The target was a KOW domain-containing protein from Tepidibacillus, possibly a single domain of it. The site lay across its strands, with neighboring loops and a helix, and mixed hydrophobic side chains with charged ones.

Target sequence: MIKEQPLLNIGEIVEILTGREKGKYGVIIGKENDRYIFIADGDKRKFDQPKRKNIRHIRATGYISKEIVDSLDKNGKVTNAKLRYVLQDYLSNRLPLDEEKGE

The starting binder was an antibody Fv: VH: QVQLQESGPGLVEPSGTLSLTCAVSGGSITRDAVYTWVRQTPGTGLEWIGEIVDFFITNYNPSLKSRVTISVDKSKNQFSLKLSSVIAADTAAYYCARIHTDYSGPDYWGQGTLVTVSS VL: DIQMTQSPSSLSASVGDRVSITCRASQNVDDDLNWYQQKPGKAPKLLINAANTRQSGVPSRVSGSGSGTDFTLTISSLQSEDFATYYCQQTYDQSKTFGQGTKVEIK

Predicted structure:
């Protein structure tokens, strides 16, 4: 396996690896550069106040929400309710035994 | 080939609003770049003001955040800076810039425009 | 704010000289550090990102090194086009603070 660089994509669900929010999930809504991204969860990190995170402090799940991508492409924004829905749906479908497949 | 040009009033009264526009030519405003404002004075040097990403995500210098708005007008292929409640210390040369998010291409800068806050 | 202190403030050098410019951060900034070149009457130009990654078109005689709090920009054999002012900038936190600059002048 040649090193496939993990691409961090707009609309991708990520796990936070450090700090007070360790173990929580968010959605990438913007990319500043190859090292820093903006994440939101529609709750504490609302769409209009995203958190700037170094990519070293997150783990990409590989799950890209088409609903989030479409909302950003069409409207330039996404509702906080939609962010919460997408994250809750992802986590609900990721059962303990299925977490290794959970995307 | 991408070119940036600042425009706006060169003189602003104290407590007024500094308003600048950066016109982008030779290419469109895109999601693969960050659109930035920086200012410079002989005494304080370079200061990062803020940026806009993906047409809507703004990231501002905390020292200026309460007074700064950066926005994009896609139809005019322009992005803008507004700095409210200006004071003499806001007198500076203002630059707009475009920097590719993965640094794969050259950065593009305007020529800079001097804005003076007169009292 | 994270303070960025450059040293020296200015230096005089001849074509062919090796020059080094240091940048010291008041706290750890990992390798989140850019270097810029600025010539009189011109906008800055990005030379180095992530402490040591050269931008496209930047000659190999220009290199960056360091991490944490201490960073160095080195020009191994100065050319006439290298006489300029150089700035570091941390991109670790949102203040994105620049150093005060180092002017490289012809001797």
């Amino acid at each position: 396996m040649i090193k496939e660089q993990p691409l961090l994509n707009i609309g991708e669900i990520v796990e936070i690896l450090t700090g007070r929010e360790k173990g929580k999930y968010g959605v990438i809504i913007g990319k500043e550069n190859d090292r820093y991204i903006f994440i939101a969860d529609g709750d504490k990190r609302k769409f209009d106040q995203p958190k700037r995170k170094n990519i070293r402090h997150i783990r990409a799940t590989g799950y890209i929400s088409k609903e989030i991508v479409d909302s950003l492409d069409k409207n330039g924004k996404v509702t906080n309710a939609k962010l919460r829905y997408v994250l809750q749906d992802y986590l609900s479908n990721r059962l303990p035994l299925d977490e290794e497949k959970g995307e | 080939q991408v070119q940036l040009q600042e425009s706006g009033p060169g003189l602003v009264e104290p407590s007024g609003t500094l308003s600048l526009t950066c016109a982008v030519s030779g290419g469109s405003i895109t999601r693969d770049a960050v659109y930035t404002w920086v200012r410079q004075t002989p005494g304080t040097g370079l200061e990062w003001i803020g940026e806009i990403v993906d047409f809507f995500i703004t990231n501002y210098n905390p020292s200026l955040k309460s007074r700064v708005t950066i926005s994009v007008d896609k139809s005019k292929n322009q992005f803008s800076l507004k700095l409210s409640s200006v004071i003499a210390a806001d007198t500076a040369a203002y630059y707009c810039a475009r920097i590719h998010t993965d640094y794969s291409g050259p950065d593009y800068w305007g020529q800079g425009t001097l804005v003076t806050v007169s009292s | 704010d994270i303070q960025m202190t450059q040293s020296p403030s200015s230096l005089s050098a001849s074509v062919g000289d090796r020059v080094s410019i240091t940048c010291r951060a008041s706290q750890n900034v990992d390798d989140d550090l850019n270097w810029y070149q600025q010539k009189p009457g011109k906008a800055p130009k990005l030379l180095i990102n992530a402490a040591n990654t050269r931008q496209s078109g930047v000659p190999s005689r220009v290199s960056g090194s360091g991490s944490g709090t201490d960073f160095t920009l080195t020009i191994s054999s100065l050319q006439s086009e290298d006489f300029a002012t150089y700035y570091c900038q941390q991109t670790y936190d949102q203040s994105k603070t620049f150093g005060q600059g180092t002017k490289v002048e012809i001797k």

Every structure and binding effect described here was a computational prediction, never a measurement. Numbering is sequential along each chain and follows no antibody scheme. Binder residues are marked VH or VL, and unmarked residues belong to the target.

At the start, VH CDR-H2 covered a hydrophobic patch of Ile29, Phe38, Phe47 and Leu72, while CDR-H3 met the backbone of Asp34. VL engaged Arg35, Tyr36 and Arg52, and both chains contacted Glu32. Each design was compared with the baseline, the best design up to that point.

## Design 1: VH Val34Tyr/Ile57Leu, VL Asp32Tyr

VH Val34 rested against Glu32, and VH Ile57 against Ile29 and Phe38. VL Asp32 formed a salt bridge with Arg35 and hydrogen-bonded to Tyr36. In the prediction, the variant looked like a much worse binder than the baseline, and it was dropped.

No reliable bound arrangement emerged. Crowding near Glu32 or loss of the salt bridge could have been responsible, but the replacements could not be judged separately.

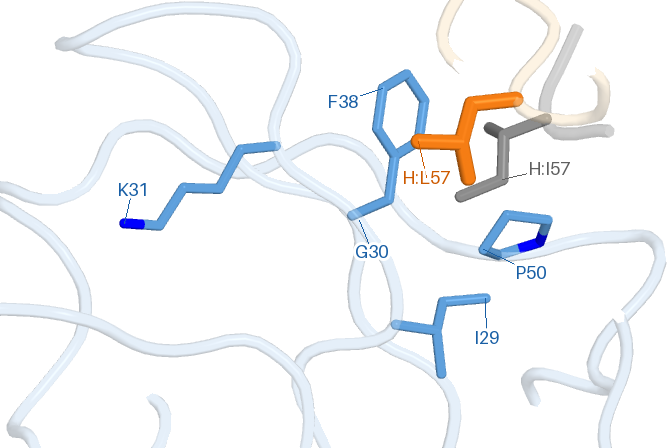
VH Ile57Leu near Ile29, Phe38 and Pro50, with the old side chain gray, the new one orange and target residues blue. Each close-up shows one of several predicted models, with close polar atoms joined by dashes; some don't hold up in repeat predictions, and the text doesn't count them.

## Design 2: VH Val34Leu/Ile57Phe, VL Ala50Ser

VH Val34 and VH Ile57 were replaced again, along with VL Ala50, which lay against Arg35 from CDR-L2. Relative to the baseline, the combination was predicted to strongly disfavor complex formation, and it was discarded.

VH Leu34 still touched Glu32, and VL Ser50 hydrogen-bonded to Arg35. However, VH Phe57 exchanged Ile29 for Pro50, and VH Thr101 lost contact with Glu32. The larger side chains may have disturbed a close fit.

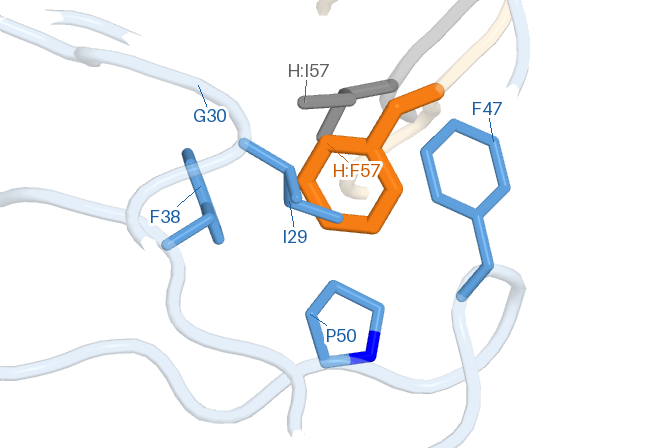
VH Ile57Phe beside Ile29, Phe38, Phe47 and Pro50.

## Design 3: VH Asp54Ser

VH Asp54, in CDR-H2, only grazed Ile10, Ile29, Gly30 and Lys31. The serine variant was a stronger predicted binder and became the baseline.

VH Ser54 hydrogen-bonded to the backbone of Ile29. VH Val53 gained contact with Gly30 and VH Thr101 with Lys31, although VL Ala50 left Arg35. A carboxylate is costly to desolvate and normally cannot donate a hydrogen bond, so a small hydroxyl probably suited this stretch of backbone better.

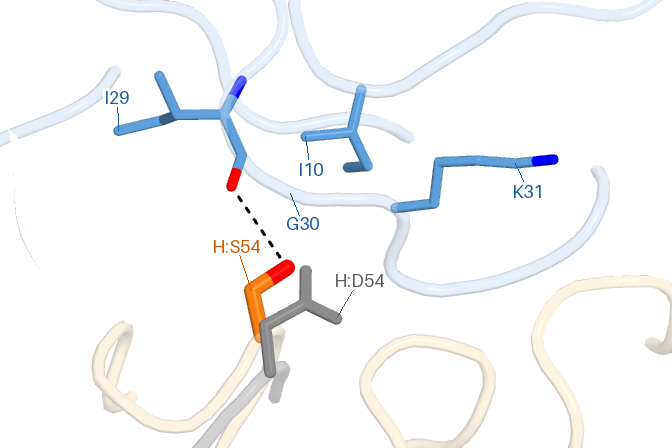
VH Asp54Ser next to Ile10, Ile29, Gly30 and Lys31.

## Design 4: VH Val34Thr

VH Val34, in CDR-H1, offered Glu32 only nonpolar contact. Its replacement by threonine was a computed gain for binding and was carried forward.

VH Thr34 hydrogen-bonded to the backbone of Glu32, and VH Ser54 to that of Lys31. VH Phe56 lost its contact with Ile29, and VH Asn59 a hydrogen bond to Glu32. Threonine has nearly the shape of valine, so it probably added a polar partner without demanding more room.

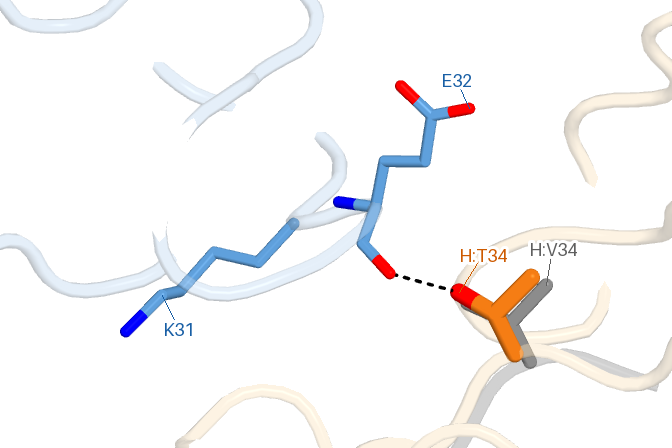
VH Val34Thr beside Lys31 and Glu32.

## Design 5: VH Thr34Gln/Ile57Met/Tyr103Pro

VH Thr34 bonded to the Glu32 backbone, and VH Ile57 covered Ile29, Phe38 and Pro50. VH Tyr103, in CDR-H3, paired backbone to backbone with Asp34. With these replacements, binding was expected to fall far below the baseline, which was retained.

VH Gln34 and VH Met57 preserved their predecessors' contacts, but VH Pro103, which has no amide hydrogen, merely leaned on Asp34. VH Thr101 gained Asn33, while VH Val53 and VH Ser54 lost their hold on the Gly30–Lys31 stretch. Either the proline or the longer side chains could have unsettled the backbone contacts.

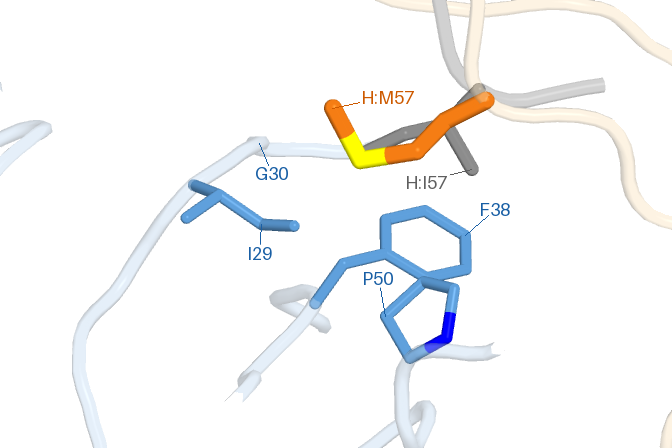
VH Ile57Met near Ile29, Gly30, Phe38 and Pro50.

## Design 6: VH Asp102Asn/Tyr103Trp, VL Asp30Gly

VH Asp102 brushed Asp34, VH Tyr103 paired with its backbone, and VL Asp30 scarcely reached Arg56. Predicted binding stayed about level, so the baseline stood.

VH Trp103 kept the backbone bond, VH Asn102 made only glancing contacts, and VL Gly30 made no lasting ones. The replacements apparently altered little that the interface relied on.

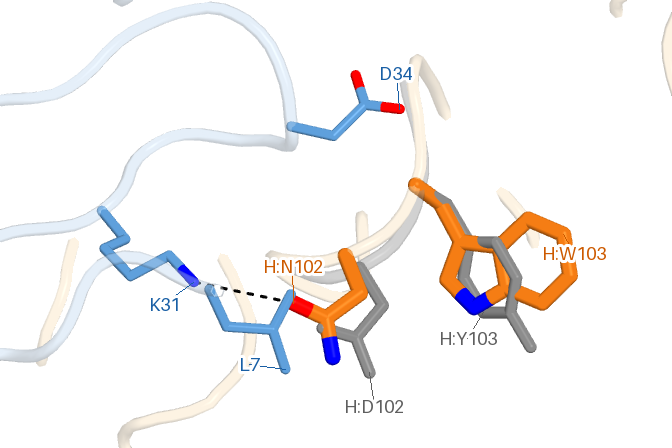
VH Asp102Asn/Tyr103Trp with Leu7, Lys31 and Asp34.

## Design 7: VL Thr91Ser

VL Thr91, in CDR-L3, hydrogen-bonded to Arg52 through its backbone. The modelled variant looked like neither a better nor a worse binder and was not adopted. Serine made the same bond, which presumably needed no help from the methyl group.

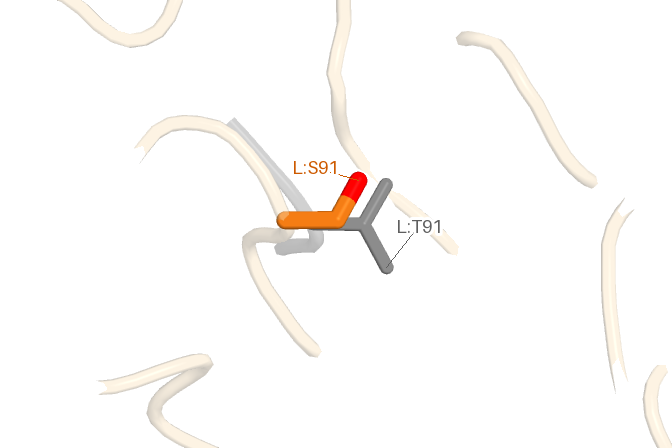
VL Thr91Ser, with no target residue near enough to be drawn.

## Design 8: VH Ser28Pro/Phe56His/Thr101Ser

VH Ser28 had no lasting target contact, and VH Phe56 now only skimmed Leu72 and Gly76. VH Thr101 lay against Lys31 and paired with the Asp34 backbone. Relative to the baseline, these replacements were predicted to favor complex formation, and all were carried forward.

VH His56 nestled against Ile29, Phe47 and Leu72 and hydrogen-bonded to the Ile29 backbone. VH Ser101 kept the earlier contacts, VH Pro28 stayed clear of the target, and VH Asp102 gained a salt bridge with Lys31. A ring that both packs and hydrogen-bonds plausibly suited this patch, but histidine was not tested alone.

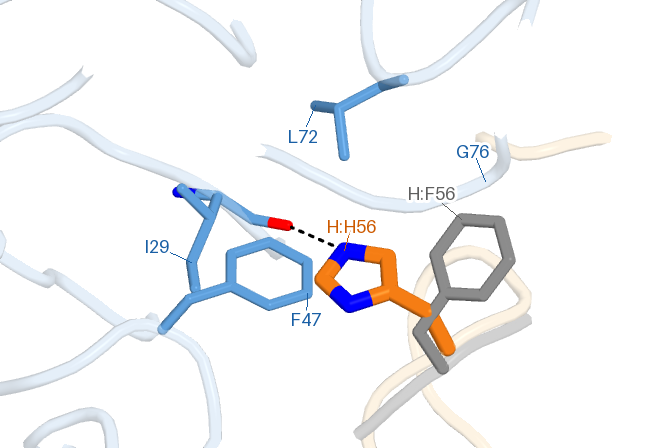
VH Phe56His among Ile29, Phe47, Leu72 and Gly76.

## Design 9: VH Ser101Thr

This reversal concerned VH Ser101, which touched Lys31 and the Asp34 backbone. The variant was computed to be about as effective a binder as the baseline, so serine stayed.

Threonine kept both contacts, although the bridge from VH Asp102 to Lys31 disappeared. The preceding gain therefore probably owed little to the serine or that bridge.

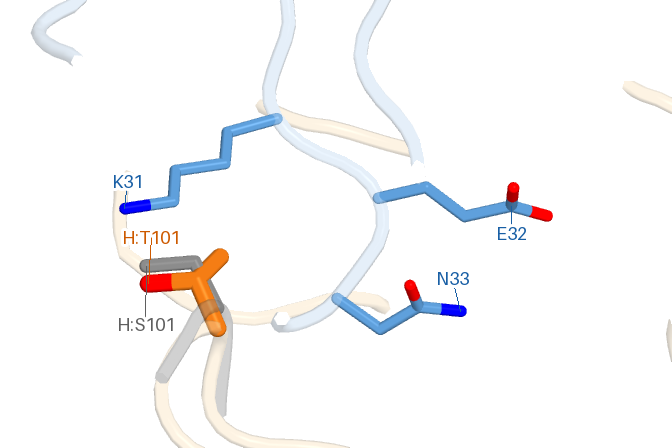
VH Ser101Thr near Lys31, Glu32 and Asn33.

## Design 10: VH Asp102Ser

VH Asp102 formed the salt bridge with Lys31. Its replacement was roughly binding-neutral in the prediction and was not kept.

VH Ser102 had only a faint contact with Asp34. Water competes well for charged groups, which may explain why the bridge was dispensable.

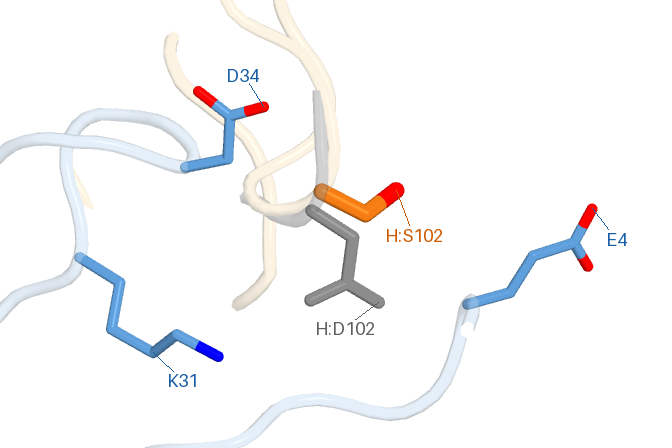
VH Asp102Ser with Glu4, Lys31 and Asp34.

## Design 11: VH Thr34Lys/Val53Arg, VL Gln94His

VH Thr34 bonded to the Glu32 backbone, and VH Val53 fitted against Gly30, Lys31, Glu32 and Phe38. VL Gln94 lightly touched Glu32, Phe38 and Arg52. With all three replaced, binding was expected to decrease sharply, and the design was set aside.

The complex could not be modelled with confidence. Although Glu32 offered an opposite charge, lysine and arginine were probably too long for these central positions.

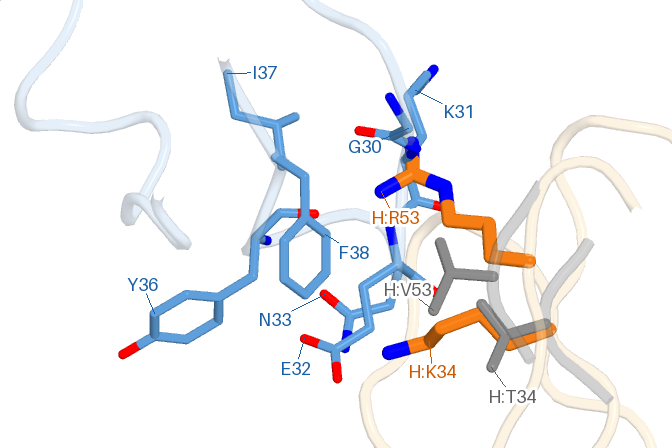
VH Thr34Lys/Val53Arg laid onto the baseline's pose, near Gly30, Lys31, Glu32 and Phe38.

## Design 12: VH Tyr103His

VH Tyr103 held Asp34 through a bond between backbones. With histidine, predicted binding stayed put, as did the baseline. The bond survived, as it had with tryptophan, suggesting that the identity of the ring mattered little.

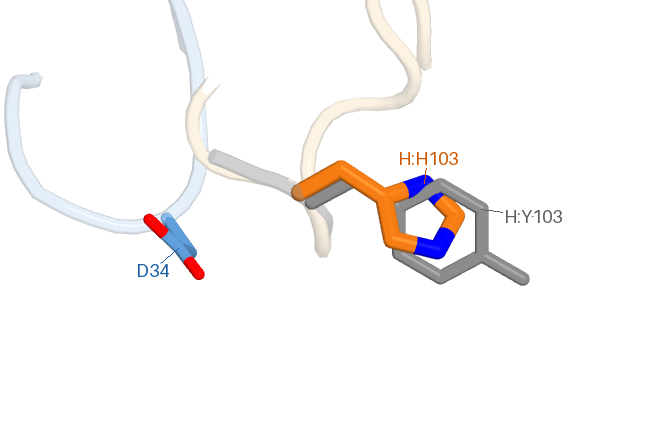
VH Tyr103His beside Asp34.

## Design 13: VH Asp102Glu

VH Asp102, the partner of Lys31, was lengthened with its charge intact. The computed variant looked about as good a binder as the baseline and did not displace it. VH Glu102 lost the bridge and just grazed Asp34, again implying that this charge pair contributed little.

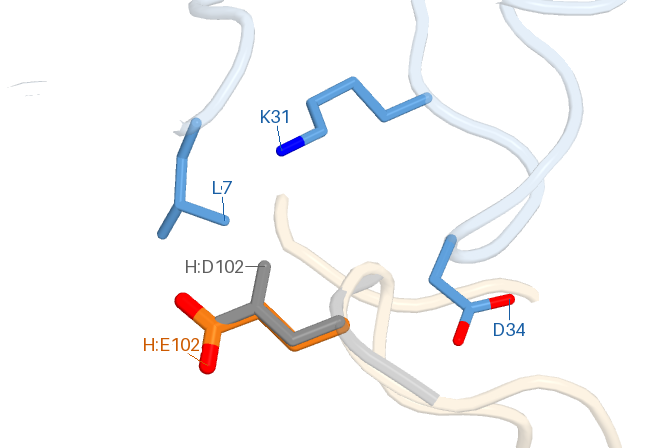
VH Asp102Glu near Leu7, Lys31 and Asp34.

## Design 14: VL Asp31Asn

VL Asp31, in CDR-L1, formed salt bridges with Arg35 and Arg56. The replacement seemed to leave predicted complex formation largely unaffected and was not retained.

VL Asn31 hydrogen-bonded to Arg35, while VH Arg31 gained packing and a backbone hydrogen bond at Leu72. These contacts may have offset the lost charge.

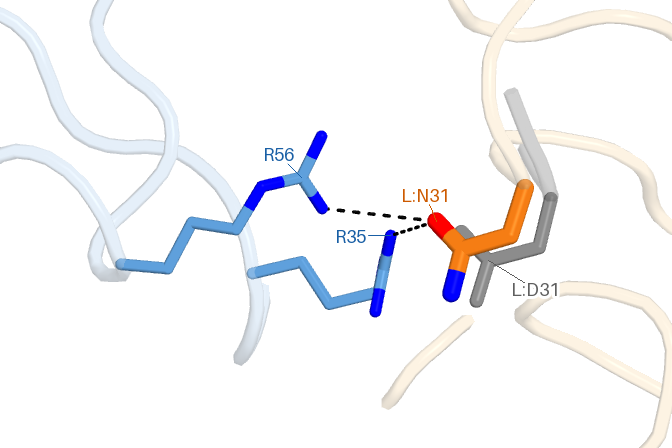
VL Asp31Asn with Arg35 and Arg56.

## Design 15: VL Thr91Ser

This replacement was repeated on the newer baseline, where the VL Thr91 backbone still bonded to Arg52. The variant was again an about equally effective predicted binder, and threonine stayed. The bond persisted, consistent with a mainly backbone role.

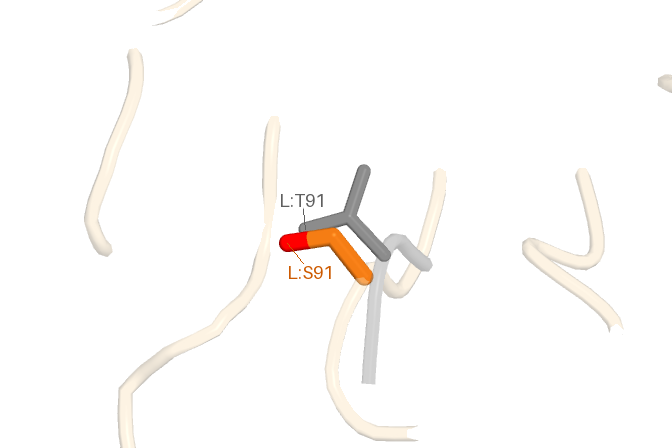
VL Thr91Ser, with no target residue within drawing range.

## What the predictions favored

The best overall was design 8, carrying VH Ser28Pro/Val34Thr/Asp54Ser/Phe56His/Thr101Ser. It was predicted to bind far better than the start, through a confidently modelled interface.

Final sequence: VH: QVQLQESGPGLVEPSGTLSLTCAVSGGPITRDATYTWVRQTPGTGLEWIGEIVSFHITNYNPSLKSRVTISVDKSKNQFSLKLSSVIAADTAAYYCARIHSDYSGPDYWGQGTLVTVSS VL: DIQMTQSPSSLSASVGDRVSITCRASQNVDDDLNWYQQKPGKAPKLLINAANTRQSGVPSRVSGSGSGTDFTLTISSLQSEDFATYYCQQTYDQSKTFGQGTKVEIK

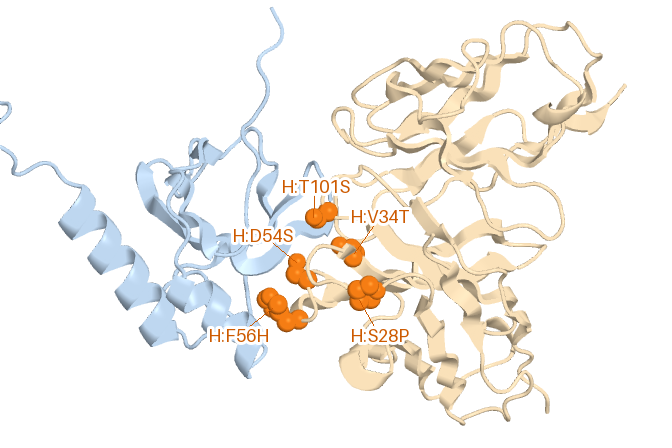
The whole final complex, with the target pale blue, the binder pale orange and side chains that differ from the start as orange spheres.

The predictions favored compact hydrogen-bonding side chains facing the target's backbone from Ile29 to Glu32. The clearest evidence was for threonine at VH 34 and serine at VH 54, with histidine at VH 56 supported only in combination. Beside them, VH Val53 and VH Ile57 supplied hydrophobic packing around Phe38.

Backbone bonds from VH 101 and 103 to Asp34, and from VL 91 and 92 to Arg52, completed the core, and conservative replacements were tolerated where tried. Charge was dispensable at VH 102 and VL 31. The salt bridges from VH Arg31 to Asp73, VL Asp32 to Arg35 and VL Lys96 to Glu32 remained, but were never tested individually.

The predictions argued against larger residues at VH 34, which appeared in every sharply weaker design, though never alone. Replacing VH Ile57 or VL Asp32, arginine at VH 53 and proline at VH 103 occurred only in those same designs and warranted similar caution.